Shaping a nanobody against an NrdR-like protein

A histidine, the first of an adjacent pair near the end of the chain, offers a ring that can both pack and hydrogen bond. It belongs to our target, a bacterial transcriptional repressor NrdR-like N-terminal domain-containing protein. All structures and outcomes here are computed, and none has been checked by experiment.

Target sequence: MVCIQCGQNTQVFNSRPQKRFNKIWRRRRCTACKSVFTTVESALYDELWLIETHNKRLKPFSRDKLFLSIHSSLGHRKTATADAGALCDTIIKKLVPHVSGGKLKSSDIIKSTEVALNRFDKLASAHYRAHHS

Starting nanobody: QVQLVESGGGLVQPGGSLRLSCAASGFTIEYYEMSWVRQAPGEGFEWVSSIDIWDYVQDGDSAKGRFTTSRDDAKNTLYLQMSNLQPEDTGVYYCATSKYYGGGRRYDSWGQGTQVTVSS

Co-folded model of the target and the binder:
Amino acid sequence: MVCIQCGQNTQVFNSRPQKRFNKIWRRRRCTACKSVFTTVESALYDELWLIETHNKRLKPFSRDKLFLSIHSSLGHRKTATADAGALCDTIIKKLVPHVSGGKLKSSDIIKSTEVALNRFDKLASAHYRAHHS
Amino acid sequence: QVQLVESGGGLVQPGGSLRLSCAASGFTIEYYEMSWVRQAPGEGFEWVSSIDIWDYVQDGDSAKGRFTTSRDDAKNTLYLQMSNLQPEDTGVYYCATSKYYGGGRRYDSWGQGTQVTVSS
């Protein structure tokens, strides 16, 4: 990994695993300009998923689309944006067992989102169910 | 500029079919829930159907079993296939971008509408 400021070589001087999300956070220092920055090492599997929609069409998975879908149910919360971000990470992790051949059904996304919202905020779950019933 | 243009309306006999299209320009529909809304003469707006970013469709009572909503994100176009049309389906049909908030649906951008008339 090269320096984000000057493009020269960098060294990792600290690593922190985030086992819940299968990610590794690394602190890096440039050997030339001494800049310090953080990188996250994770699998790209969710970026490569295809969604089989209700109409049997295939569309690329998008974390941004999932975020917007969740955020719409959190309008009563002052922390809705941060909550939707954290819920996205949790839901993506829970969706992994539902992926077959790189494909995921939209019904599984809706169900996993409903379950996660119900555990987090029952009013948000009720809003989500009413929208997706 | 953001624009939605409906087409495909017309005069049809009871029991007939029509396919409405809504062409979007100035933005991509891929990231938005899209809705069909109609207004009969002298009436308020009635929600017909919505399709979310995952192609999950939610139908209003008037659409269930008769209308099929779809989207083609590559063509930036929303569709409404209507079948078994009846005189009470007469009205102006609009497409819109929408959001579902606090137990209700809000519409942000609207088209100009297309007239559907069902009459013998």

Numbering is sequential along each chain, not by an antibody scheme. Swaps are always in the binder, and each mutant is made from, and compared with, the best design so far.

Q: The starting design has no dependable pose, so its contacts are unknown. What does Y31W/Y56P, in CDR1 and CDR2, do?

A: Predicted affinity falls, and the start stays. The mutant's placement is also uncertain, so contacts cannot say why.

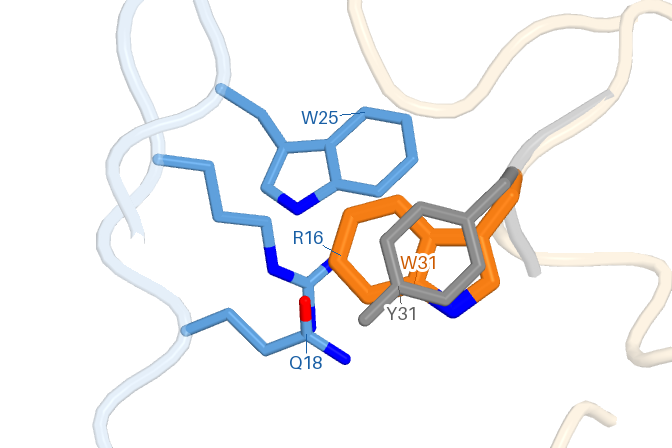
Y31W near target Arg16, Gln18 and Trp25, with the old binder laid onto the new pose (old side chain gray, new orange, target residues blue). Only one of the repeated predictions is pictured each time, with dashes for its possible hydrogen bonds; only those that persist from model to model count as bonds in the text.

Q: What about Y31I/Y100Q, replacing tyrosines in CDR1 and CDR3?

A: It comes out behind in the prediction and is dropped, again without an interpretable interface.

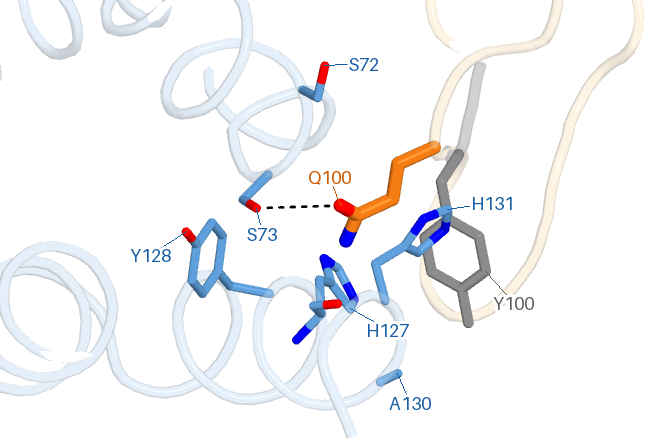
Y100Q near target Ser72, His127 and His131.

Q: How does Y100S/R105Y, entirely within CDR3, fare?

A: It is predicted to impair binding. No reliable pose emerges, and the start is retained.

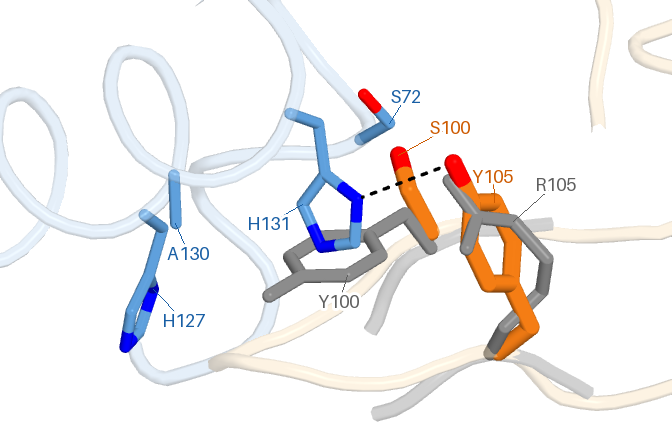
Y100S/R105Y near target Ser72, His127 and His131.

Q: And Y100H/G103I, in the same loop?

A: Predicted affinity rises sharply, and both swaps are kept. The binder now has a defined pose, with Ile103 against the target's helical Ala126 and His127, and His100 just grazing target Ser72. Giving glycine's position a hydrophobic side chain plausibly anchors the loop, though neither swap is tested alone.

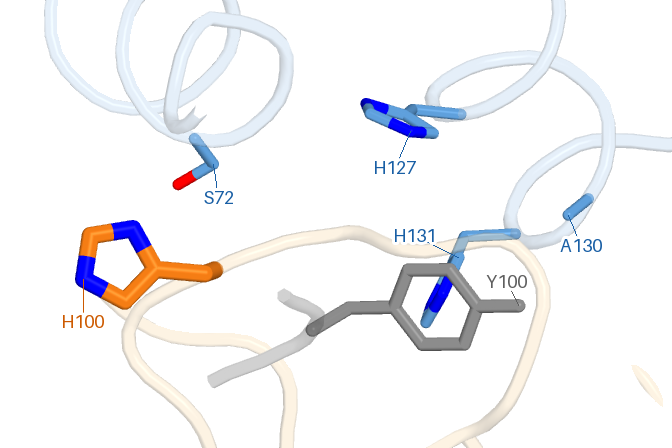
Y100H near target Ser72, His127 and His131.

Q: Binder Glu33 (CDR1) and Asp52 (CDR2) touch and hydrogen bond to target His131 and His132, respectively. What follows from E33Y/D52E?

A: The pair is predicted to be deleterious and is dropped. Both new residues touch their histidines without hydrogen bonding. Binder Tyr101 gains target Ser73, while binder Arg105 leaves His131. The bonds probably need precisely placed carboxylates.

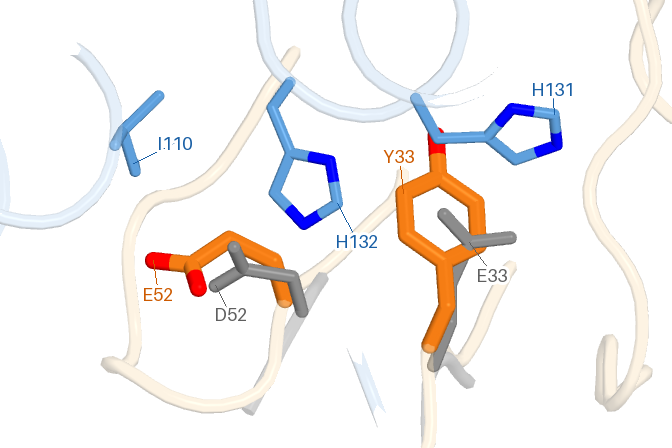
E33Y/D52E near target Ile110, His131 and His132.

Q: In CDR3, Tyr101 lies against target Ser69, Ser72, His127, Tyr128, His131 and His132, and Ile103 against Ala126 and His127. What does Y101L/I103T do?

A: It is predicted to be neutral and is not adopted. Leu101 keeps a backbone-to-backbone hydrogen bond with Ser72, packs against Ser72 and His131, and adds a backbone bond to His127. Thr103 retains only Ala126, and binder Lys99 loses its backbone bond to Ser72. Some of the packing here seems dispensable.

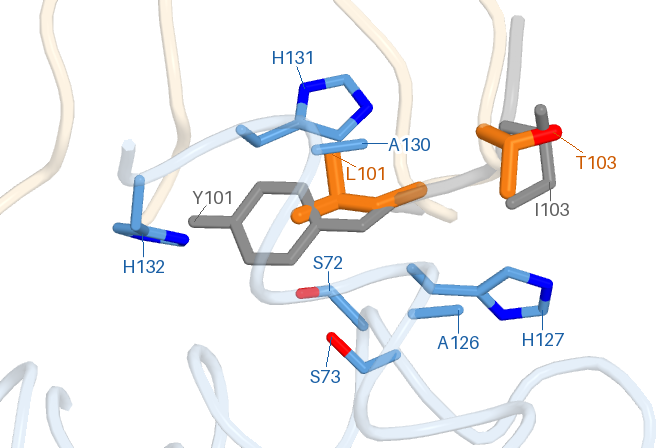
Y101L/I103T near target Ser72, Ala126, His127 and His131.

Q: Binder His100 only brushes target Ser72, while its neighbor Tyr101 spans the serines and histidines. How does H100L/Y101T fare?

A: Predicted affinity falls steeply, and the mutant, now without a reliable pose, is discarded. Short, branched threonine may fill the space less well than tyrosine or leucine, but H100L could also be responsible.

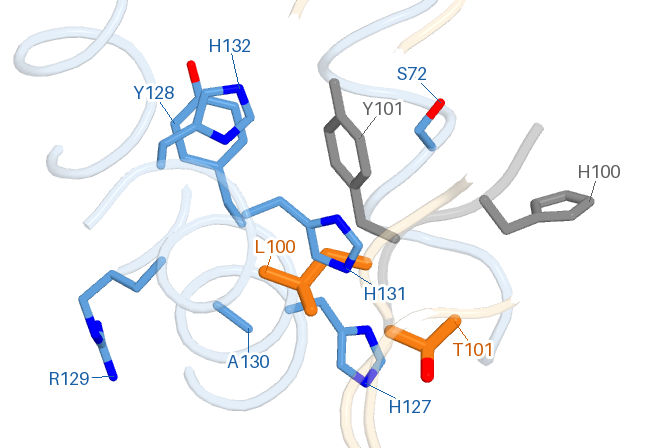
H100L/Y101T laid onto the earlier design's pose, near target Ser72, Tyr128 and His131.

Q: Glu30 in CDR1 forms a salt bridge with target Lys65, and Arg105 in CDR3 rests on target His131. What happens with E30Y/R105Q?

A: It comes out far behind in the prediction and is dropped. The pose becomes uncertain, perhaps because tyrosine cannot replace the charge pair, although losing the arginine may matter too.

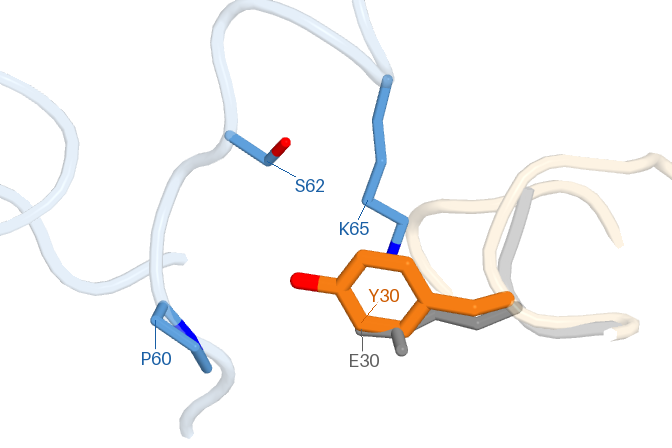
E30Y near target Pro60, Ser62 and Lys65.

Q: Trp54 in CDR2 contacts target Ile51, Lys65, Leu66, Ser106 and Ile109, and the backbone of Gly102 in CDR3 bonds to target His131. What about W54F/G102R?

A: It is predicted to improve binding, and both swaps carry forward. Phe54 trades target Ser106 for Phe61, and Arg102 keeps the backbone bond. Binder Ile53 and Tyr56 reach target Leu68 and Ser107, respectively, and Ile103 gains a backbone bond to target His127. The smaller ring may suit this largely hydrophobic pocket, but its contribution is not isolated.

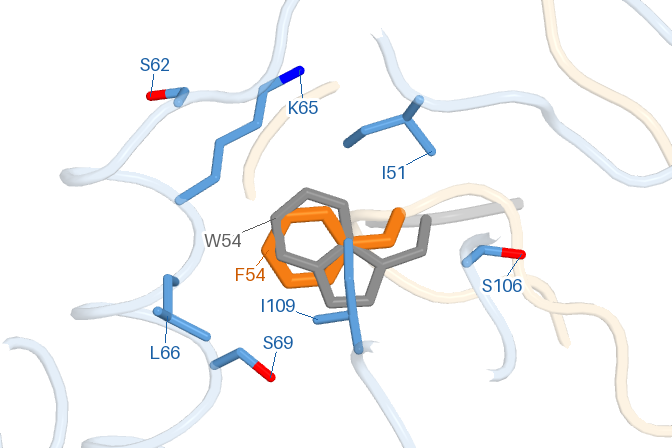
W54F near target Ile51, Lys65, Leu66 and Ile109.

Q: Binder Glu33 and the backbone of Arg102 both hydrogen bond to target His131. What does the charge-preserving E33D/R102K do?

A: It is predicted to be strongly deleterious and is set aside. Asp33 keeps its bond, but Lys102 loses its own and only skims target His127. Binder Gln58 shifts from target His131 toward His132, which binder Tyr56 leaves. Subtle loop displacement is possible, though the contacts hardly explain so large a drop.

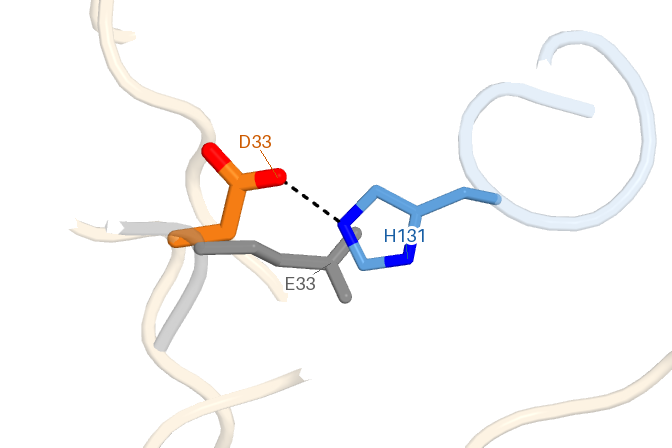
E33D beside target His131.

Q: Gln58 in CDR2 touches target His131 and hydrogen bonds to Ser133. What comes of Q58T alone?

A: Predicted affinity rises, and the swap is kept. Thr58 gives up those contacts and bonds to the backbone of His131. A shorter, less flexible side chain probably costs less to hold in place.

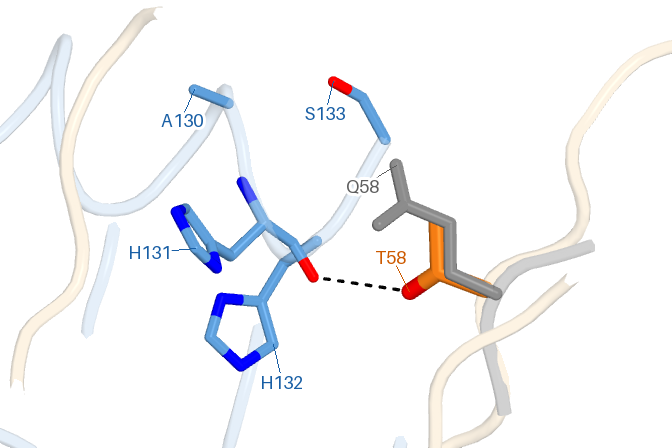
Q58T near target His131, His132 and Ser133.

Q: Binder Phe54 occupies the hydrophobic pocket, and Tyr101 lies among target Ser72, Tyr128 and His131. How does F54S/Y101T fare?

A: It is predicted to impair binding severely and is rejected. No trustworthy pose remains, suggesting that small polar side chains cannot replace both rings at once.

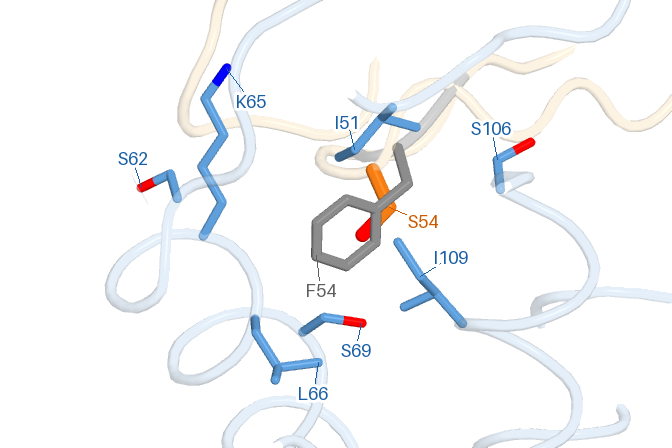
F54S near target Ile51, Leu66 and Ile109.

Q: Binder Asp52 bonds to target His132, while Ile103 sits on target Ala126 and His127. What does D52L/I103F do?

A: Predicted affinity falls a long way, so neither swap stays. Phe103 adds target Leu123, but Leu52 touches His132 without bonding, and binder Thr58 loses its bond to His131. Extra packing apparently fails to repay the lost polar contacts.

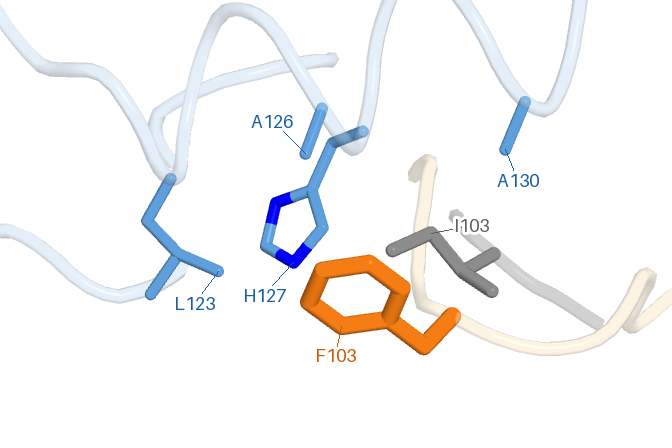
I103F near target Leu123, Ala126 and His127.

Q: In CDR3, Lys99 and Ile103 make backbone bonds to target Ser72 and His127, respectively. What about K99Y/I103M?

A: This mutant comes out far behind in the prediction and is dropped. Both bonds vanish, Tyr99 scarcely reaches target His131, and Met103 lies on target His127 and Ala130. Binder Tyr101 also loses its Ser72 bond. The loop seems to slip, and gains elsewhere, including a salt bridge from binder Asp72 to target Arg57, do not compensate.

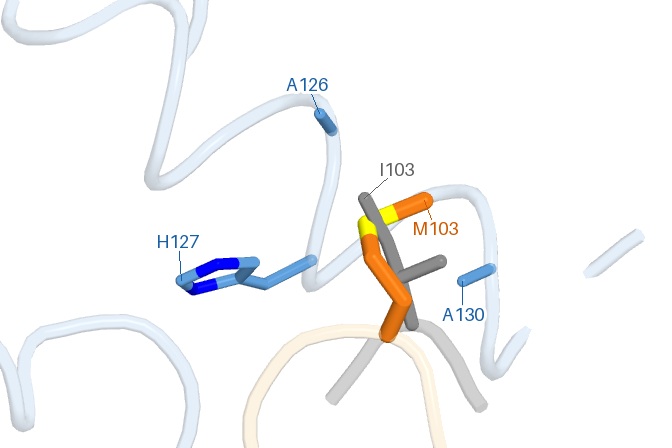
I103M near target Ala126, His127 and Ala130.

Q: Binder Phe54 reaches target Ile51, Phe61, Lys65, Leu66 and Ile109, and Tyr101 has its backbone bond to target Ser72. What follows from F54L/Y101W?

A: Predicted affinity falls heavily, and the pair is discarded. Leu54 touches only target Lys65, Leu66 and Ser69. Trp101 packs broadly, but binder positions 99, 101 and 103 lose their backbone bonds. An underfilled pocket and a crowded CDR3 are both plausible causes.

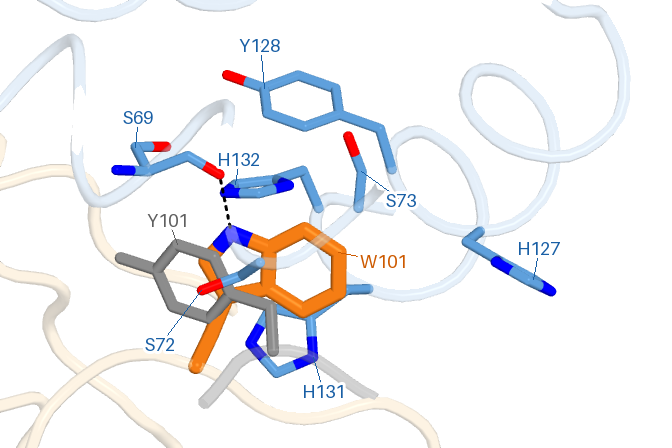
Y101W near target Ser72, Tyr128 and His131, with the old binder laid onto the new pose.

Q: Tyr31 in CDR1 leans on target Lys65 and Leu68, beside the pocket holding binder Phe54. How does Y31A/F54Y fare?

A: It is predicted to be highly deleterious and is not kept. Ala31 makes only glancing contact with Leu68. Tyr54 bonds to the backbone of target Leu66 but loses Phe61 and Lys65. Reduced cover of this helix, or a hydroxyl in a greasy pocket, may be the cost.

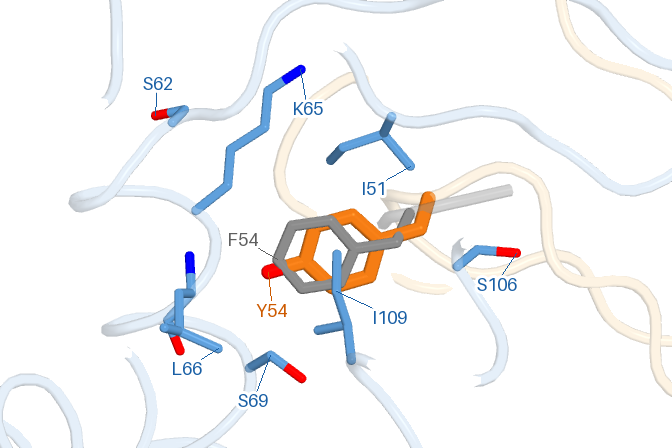
F54Y near target Ile51, Lys65, Leu66 and Ile109.

The best design overall carries W54F/Q58T/Y100H/G102R/G103I. It comes out far ahead of the start in the prediction, with a confidently modelled interface.

Final sequence: QVQLVESGGGLVQPGGSLRLSCAASGFTIEYYEMSWVRQAPGEGFEWVSSIDIFDYVTDGDSAKGRFTTSRDDAKNTLYLQMSNLQPEDTGVYYCATSKHYRIGRRYDSWGQGTQVTVSS

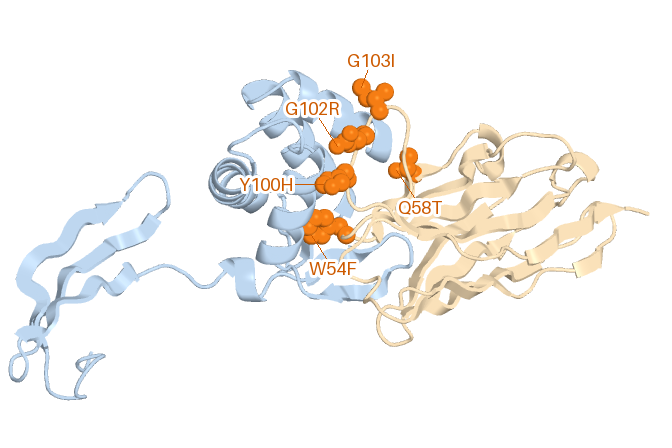
The final complex, with the target pale blue, the binder pale orange and side chains that differ from the start as orange spheres.

What does this target want? The predictions favor a hydrophobic ring at binder position 54, preferably phenylalanine, among target Ile51, Phe61, Leu66 and Ile109, with binder Tyr31 and Ile53 covering target Lys65 and Leu68. They favor polar partners for the histidine pair: binder Glu33, Thr58 and Arg105 for His131, and Asp52 for His132. Acidic side chains meet the target's lysines, Glu30 pairing with Lys65, and Asp55 and framework Asp73 with Lys59.

In CDR3, they favor Tyr101 and Ile103 for packing, though leucine and threonine together are tolerated, and a backbone able to bond with target Ser72, His127 and His131. They disfavor mutants that put small polar residues at 54 or 101, replace the acids at 30, 33 or 52, or add larger rings at 99, 101 or 103. Only Q58T is tested alone, so the other preferences are inferences from paired swaps and modelled contacts.